Q: What is the target?

A: A bacterial DinB-like domain-containing protein.

Q: Here is its sequence: MTVAPDAVIDLLDRTPRVLRAMLEGLGEDALHATYGPDTFSPFDALAHLVESERSDWMPRVRHLLKHGVEAPFQPFDRYAHFEAHAHASVDELLDAFAAARRASLEDLRSLAPTPDDLRRLGLHPRLGEVTLAQLLATWAVHDLNHTAQIARGLAASHADAVGPWRSYLGILNAPTTPMDAEGVSRKQAAMRDRARSSG

And the starting antibody Fv: VH: QVELVQSGAEVKKPGESLKISCKGSGYTFTRYDIGWVRQAPGKGLEWMGIIDTRGSVTRYSPSFQGQVTISADKSISTAYLQWSSLKASDTAMYYCATYDESIVAFEYWGQGTLVTVSS VL: DIALTQPASVSGSPGQSITISCTGTSSDVERLYAVSWYQQHPGKAPKLMIYDVSKRPSGVSNRFSGSKSGNTASLTISGLQAEDEADYYCSSMNGKGGGFVFGGGTKLTVL

Computed backbone of the complex, before any changes:
């Protein structure tokens, strides 16, 4: 009997290796390429995943199992990574993510949620009742969402080089959803901080 | 400080369209969701729906789903409530309010927009 | 979806304490989630008085307190003053779908 759907856990376990293969050894231009105005670069997406691992997934799993619907999840700061990882290298972030995911899966395994636990409810302050199974599935799909975002940034860094094939490549033509003003401001502040410190 | 300023009172006939506004100032507009609340004359408060201003994701009360459209324009810090075809029963005061998910409550309220729909 | 029942009116004399109830009427295992209370004077917008069952926003008098027992939330106003005369609404998150519900409101008269 699986603690969570085996496929969900399998995806979560694979993400650190996928991200390392995509990002390790790339030059700065590729790491910081955006696929549209005010969108996350591959570096931003990786930093976001590291911070989400620390402050979102296992904390919410434990919150749900402890409090159920009696207390809603704490809000997640979707832009905290800009301050928290302003000075990190991509190699440091890849190592941090792999270590954090390993610790998260160890923590989840030690909790050993039963099939009954997977049906337990938490309370999302916007979405209302959610199950533990839904939270775990969302965790895996969130990985894929940001992996796709990284691929979009990498593809964008070659957008001119593909020449006339551009119109056939959906990854170069998909709609974008930019950061809001808070995200833009916090990224700009982090870039200024990094520039002062890296000199 | 946080302030929500709503558009002025409206007098309309059944079947007409209407879009009323709620402009936020004194804060970063995407910091809070915007909810809409109806109060018919002499009646209580009714939650109509809410918009997450960051992603423009909306949720509606079942009673108002399909009856109104909630939207926002982040570039001018404004949320909207819109009818395609007003009914006499839409006569009411309409409030917008900020929703803060960290307190799970509607903290700052606009002054209200009175909508009167009569033949 | 949850429905919230409040008494239509309550009254008290200056200096006394009163309690306004808010009871969830529900299907299945419906619960009151993150109850908040709003005060509304005639012709004015509502004002948040209590959130998360028992917490007060900055600037709200400690004469206002909130509590919950089972499927009933309560707003207690101590040391009643003439300015407390208003309509009071409770609100709860609806578990399914994440919407919100207001109670029908309670008119407080200070005699």

Where is the site?

A: Mainly on target loops and strands, around Val69 to Tyr79, Leu123 to Glu129 and Thr177 to Glu182. All structures and effects here are predicted, not measured. HC and LC mark the binder's heavy and light chains, each numbered sequentially; unmarked residues are the target's.

Q: What do LC A34G, M93L and K96E do in the first round?

A: LC Met93 rests against Leu123 and Pro125, LC Lys96 grazes Glu129, and LC Ala34 has no stable contact. Predicted affinity falls sharply, and no reliable binding arrangement emerges. Repulsion from Glu129 may contribute.

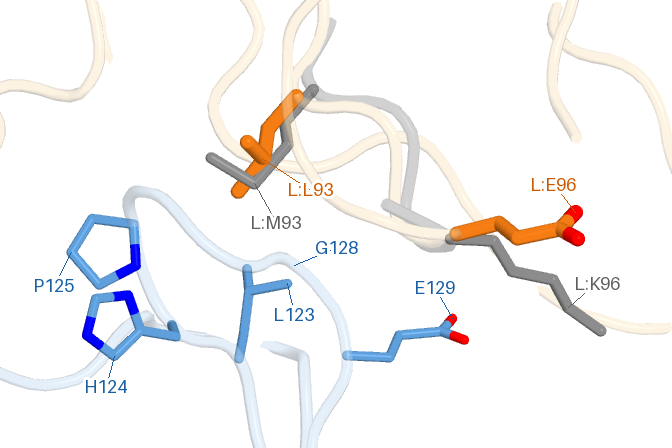
LC M93L and K96E near Leu123, Pro125 and Glu129, with old side chains gray, new ones orange and target residues blue. Each close-up shows one of several predicted models, with close polar atoms joined by dashes; some don't hold up in repeat predictions, and the text doesn't count them.

Q: What about HC R54F and Y99F with LC N94R?

A: HC Arg54 sits near the like-charged Arg78 and Arg126, HC Tyr99 hydrogen-bonds to Pro125's backbone, and LC Asn94 lacks a steady partner. Predicted affinity rises, making this the template, the design that later rounds build on. HC Phe54 lies against Arg78, Met179 and Asp180, while the other new residues make only glancing contact and HC Asp52 loses its Arg126 salt bridge. Relief of repulsion plausibly helps, though no substitution is isolated.

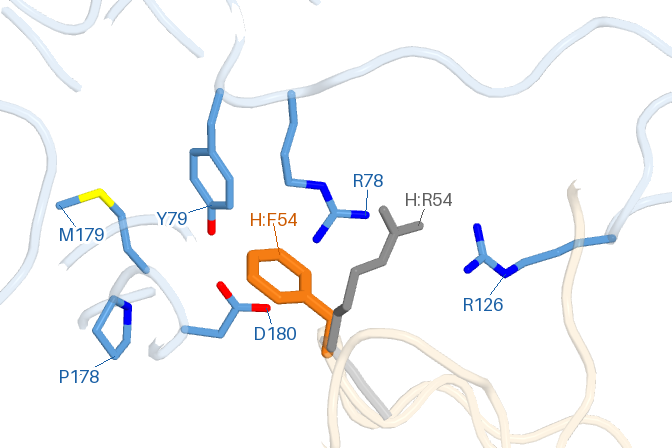
HC R54F among Arg78, Arg126, Met179 and Asp180.

Q: And HC D52H and R59K with LC Y33W?

A: HC Asp52 brushes Arg126, whose backbone hydrogen-bonds to HC Arg59. LC Tyr33 contacts Val69 and Leu123 and hydrogen-bonds to Glu129. The predicted effect is strongly negative, with no trustworthy placement. Disrupting those hydrogen bonds could be responsible.

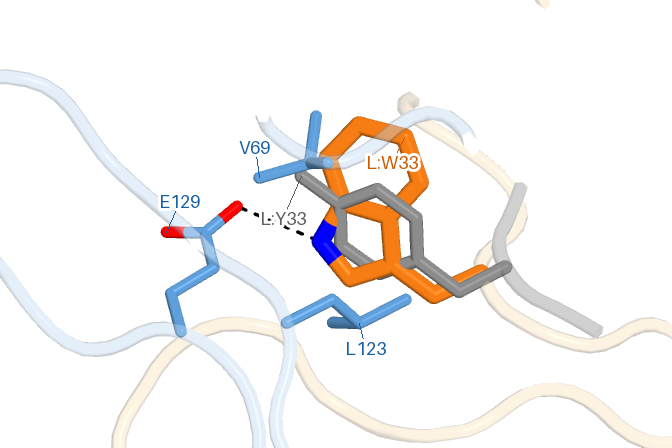
LC Y33W beside Val69, Leu123 and Glu129.

Q: How do LC V29T and M93I fare?

A: LC Val29 has no lasting contact; LC Met93 meets Leu123 and Pro125. Predicted affinity falls. LC Ile93 keeps both partners and LC Gly99 gains a backbone hydrogen bond to Arg126, so the contacts don't explain the loss.

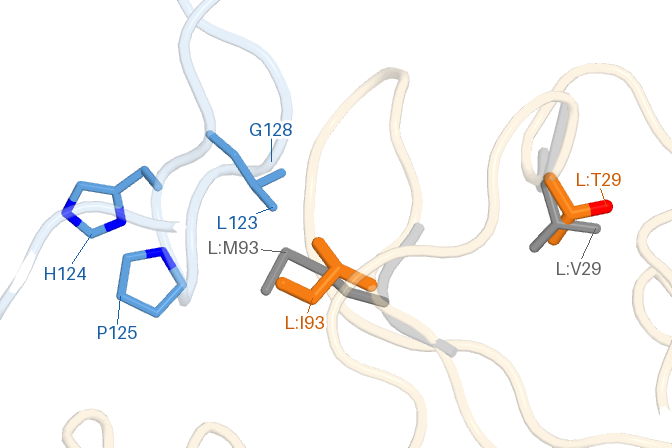
LC M93I and V29T, shown with Leu123 and Pro125.

Q: What about HC G55Y with LC L32I?

A: Neither original residue engages the target steadily. Predicted affinity is about unchanged, so the template stays. HC Tyr55 skims Arg78 and Thr177, HC Thr28 reaches Asp180, and HC Asp52 regains its salt bridge, without evident benefit.

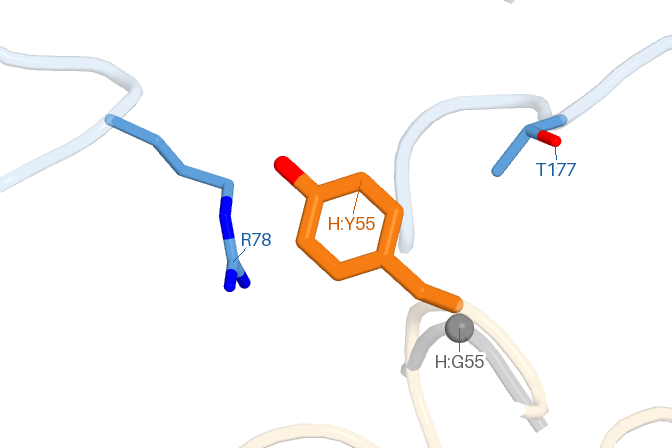
HC G55Y near Arg78 and Thr177.

Q: And HC D52W with LC K96R?

A: The old residues lightly touch Arg126 and Glu129, respectively. The predicted effect is roughly neutral, and neither is kept. HC Trp52 and HC Glu101 settle against Arg126, suggesting room for bulk there, while LC Arg96 preserves the charge and light contact.

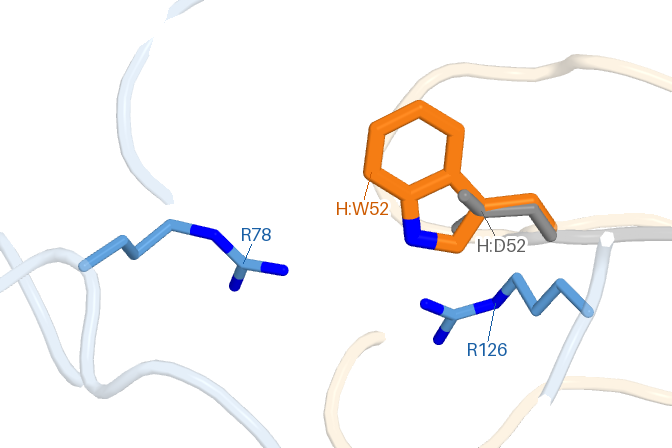
HC D52W beside Arg78 and Arg126.

Q: What follows from HC D33S and V104T?

A: HC Asp33 forms a salt bridge with Arg126; HC Val104 grazes Pro72 and Pro125. Predicted affinity falls steeply, leaving the binder's position uncertain. Losing the charge pair is a likely contributor.

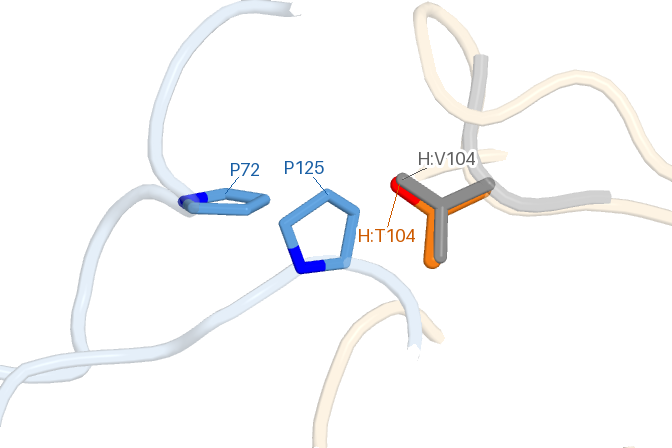
HC V104T near Pro72 and Pro125.

Q: And HC D33S with LC R94Q?

A: This replaces the same salt-bridging aspartate, plus an arginine brushing Gly128. The predicted effect is negative. HC Ser33 hydrogen-bonds to Arg126, probably a poor exchange for charge pairing, though LC Gln94, still brushing Gly128, may share the blame.

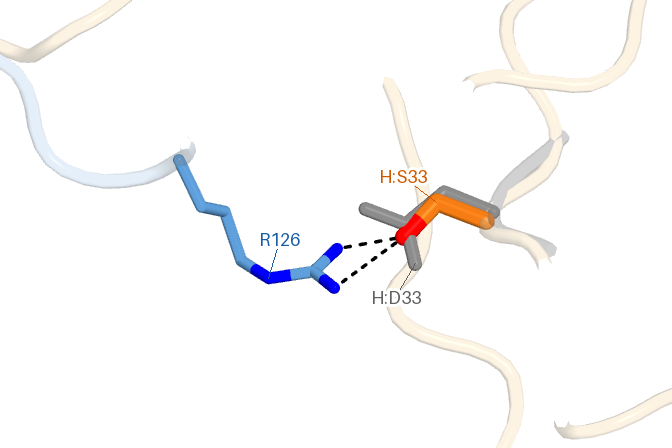
HC D33S beside Arg126.

Q: What happens when HC G55Y joins LC M93I?

A: HC Gly55 has no regular partner, and LC Met93 leans on Leu123 and Pro125. Predicted affinity rises, and both enter the template. HC Tyr55 and HC Phe54 now press against Thr177, LC Ile93 keeps methionine's partners, and the HC Thr28 and LC Gly99 contacts reappear together. Neither substitution's earlier pairing improved matters, so the benefit seems to depend on context.

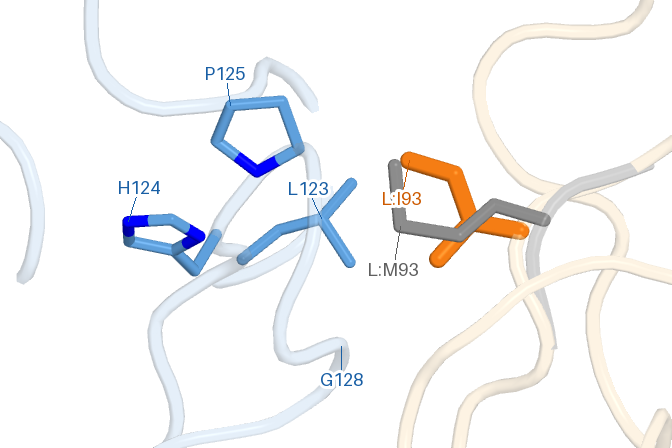
LC M93I beside Leu123 and Pro125.

Q: What about HC F99Y with LC K96N?

A: In this template, HC Phe99 rests on Pro125 and LC Lys96 forms a salt bridge with Glu129. A large fall in affinity is predicted, without a dependable pose. The starting design accommodates HC Tyr99, so suspicion leans toward the lost charge.

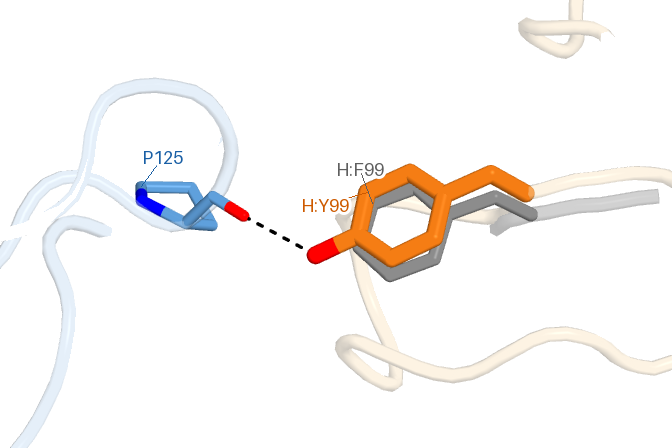
HC F99Y beside Pro125.

Q: And HC F106L with LC A34L?

A: Neither old side chain consistently touches the target. The predicted effect is positive, and this becomes the template. LC Leu34 reaches Pro72 and Leu123, although LC Ile93 loses its packing and HC Leu106 finds no steady partner. Leucine probably covers this hydrophobic patch better than alanine, but the HC substitution could act indirectly.

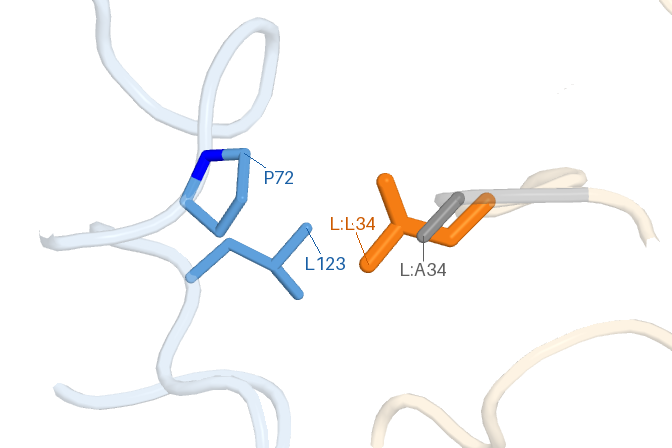
LC A34L beside Pro72 and Leu123.

Q: How do HC R31N and LC R94K fare?

A: These arginines only skim Glu182 and Gly128, respectively. Predicted affinity falls markedly. HC Asn31 grazes Asp180 and LC Lys94 grazes Gly128; such faint contacts leave the drop unexplained.

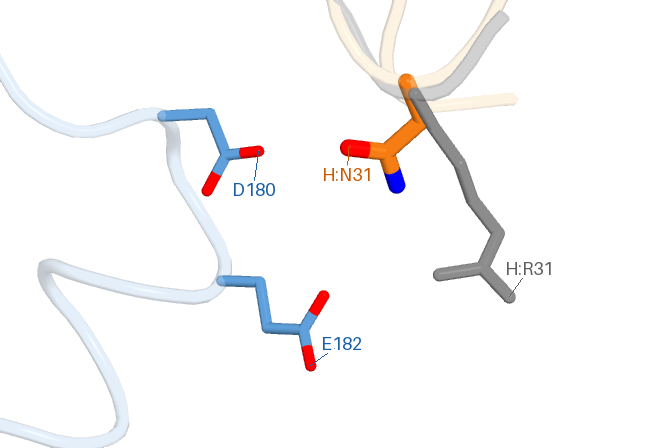
HC R31N near Asp180 and Glu182.

Q: What about LC R31S and Y33T?

A: Both old residues lie against Val69, and LC Tyr33 also meets Leu123 and hydrogen-bonds to Glu129. The predicted effect is strongly negative, and no convincing complex results. The shorter side chains probably cannot span this surface.

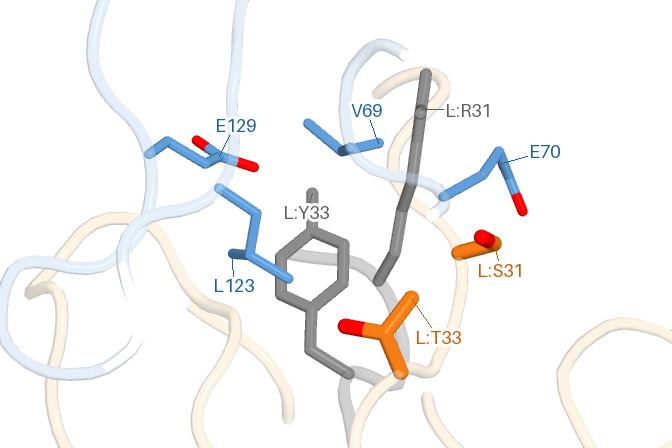
LC Y33T and R31S laid onto the template's pose, with Val69, Glu70, Leu123 and Glu129.

Q: And HC T30H and F54Y with LC R94N?

A: HC Thr30 hydrogen-bonds to Asp180, HC Phe54 contacts Arg78, Thr177 and Asp180, and LC Arg94 brushes Gly128. Predicted affinity falls far below the template's. HC His30 touches Asp180 without that bond, HC Tyr54 keeps Arg78 and hydrogen-bonds to Tyr79, and LC Asn94 stays near Gly128. A looser hold around Asp180 may matter.

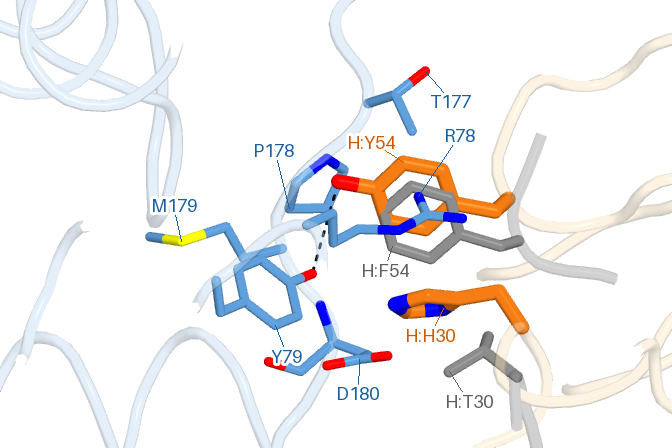
HC F54Y and T30H among Arg78, Tyr79, Thr177 and Asp180.

Q: What do HC T30D and R31N do?

A: The threonine hydrogen-bonds to Asp180, and the arginine skims Glu182. The predicted effect is again strongly negative. HC Asp30 sits against Asp180, while HC Asn31 grazes both acids. Adding negative charge and removing positive charge likely suits this acidic stretch poorly.

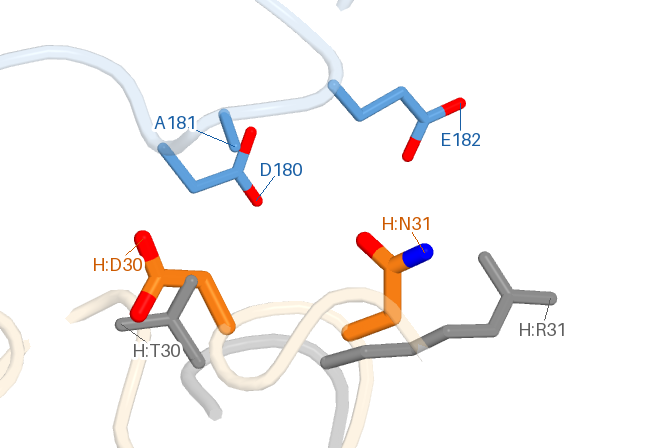
HC T30D and R31N near Asp180, Ala181 and Glu182.

Q: Which design is best overall?

A: The one carrying HC R54F, G55Y, Y99F and F106L with LC A34L, M93I and N94R. Its predicted affinity is far above the start's, and its interface is confidently modelled.

Its sequence is: VH: QVELVQSGAEVKKPGESLKISCKGSGYTFTRYDIGWVRQAPGKGLEWMGIIDTFYSVTRYSPSFQGQVTISADKSISTAYLQWSSLKASDTAMYYCATFDESIVALEYWGQGTLVTVSS VL: DIALTQPASVSGSPGQSITISCTGTSSDVERLYLVSWYQQHPGKAPKLMIYDVSKRPSGVSNRFSGSKSGNTASLTISGLQAEDEADYYCSSIRGKGGGFVFGGGTKLTVL

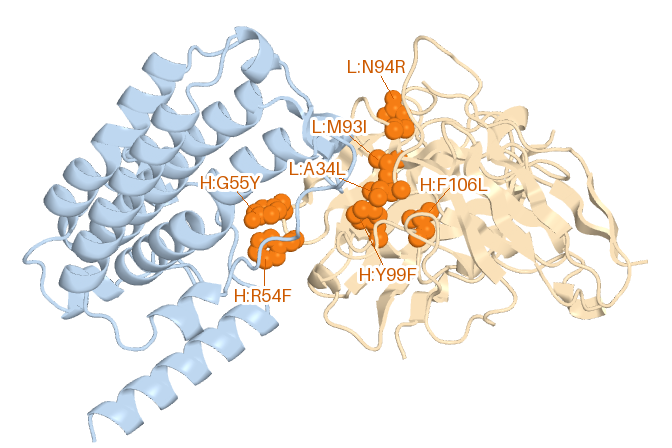
The final complex, with the target pale blue, the binder pale orange and substituted side chains as orange spheres.

Q: What does this target want from a binder?

A: The predictions favor acidic side chains around Arg126, supplied by HC Asp33, HC Asp52 and HC Glu101. They favor aromatics at HC 54 and 55 near Thr177, threonine at HC 30 to hydrogen-bond with Asp180, tyrosine at LC 33 spanning Val69, Leu123 and Glu129, and leucine at LC 34 against Pro72 and Leu123.

Because substitutions come in groups, individual preferences remain inferences. Still, the predictions argue against positive charge at HC 54, an acid at HC 30, or removing the charge at HC 33 or LC 96. They also favor keeping HC Arg31 and LC Arg94: despite their faint contacts, every round replacing either lowers predicted affinity.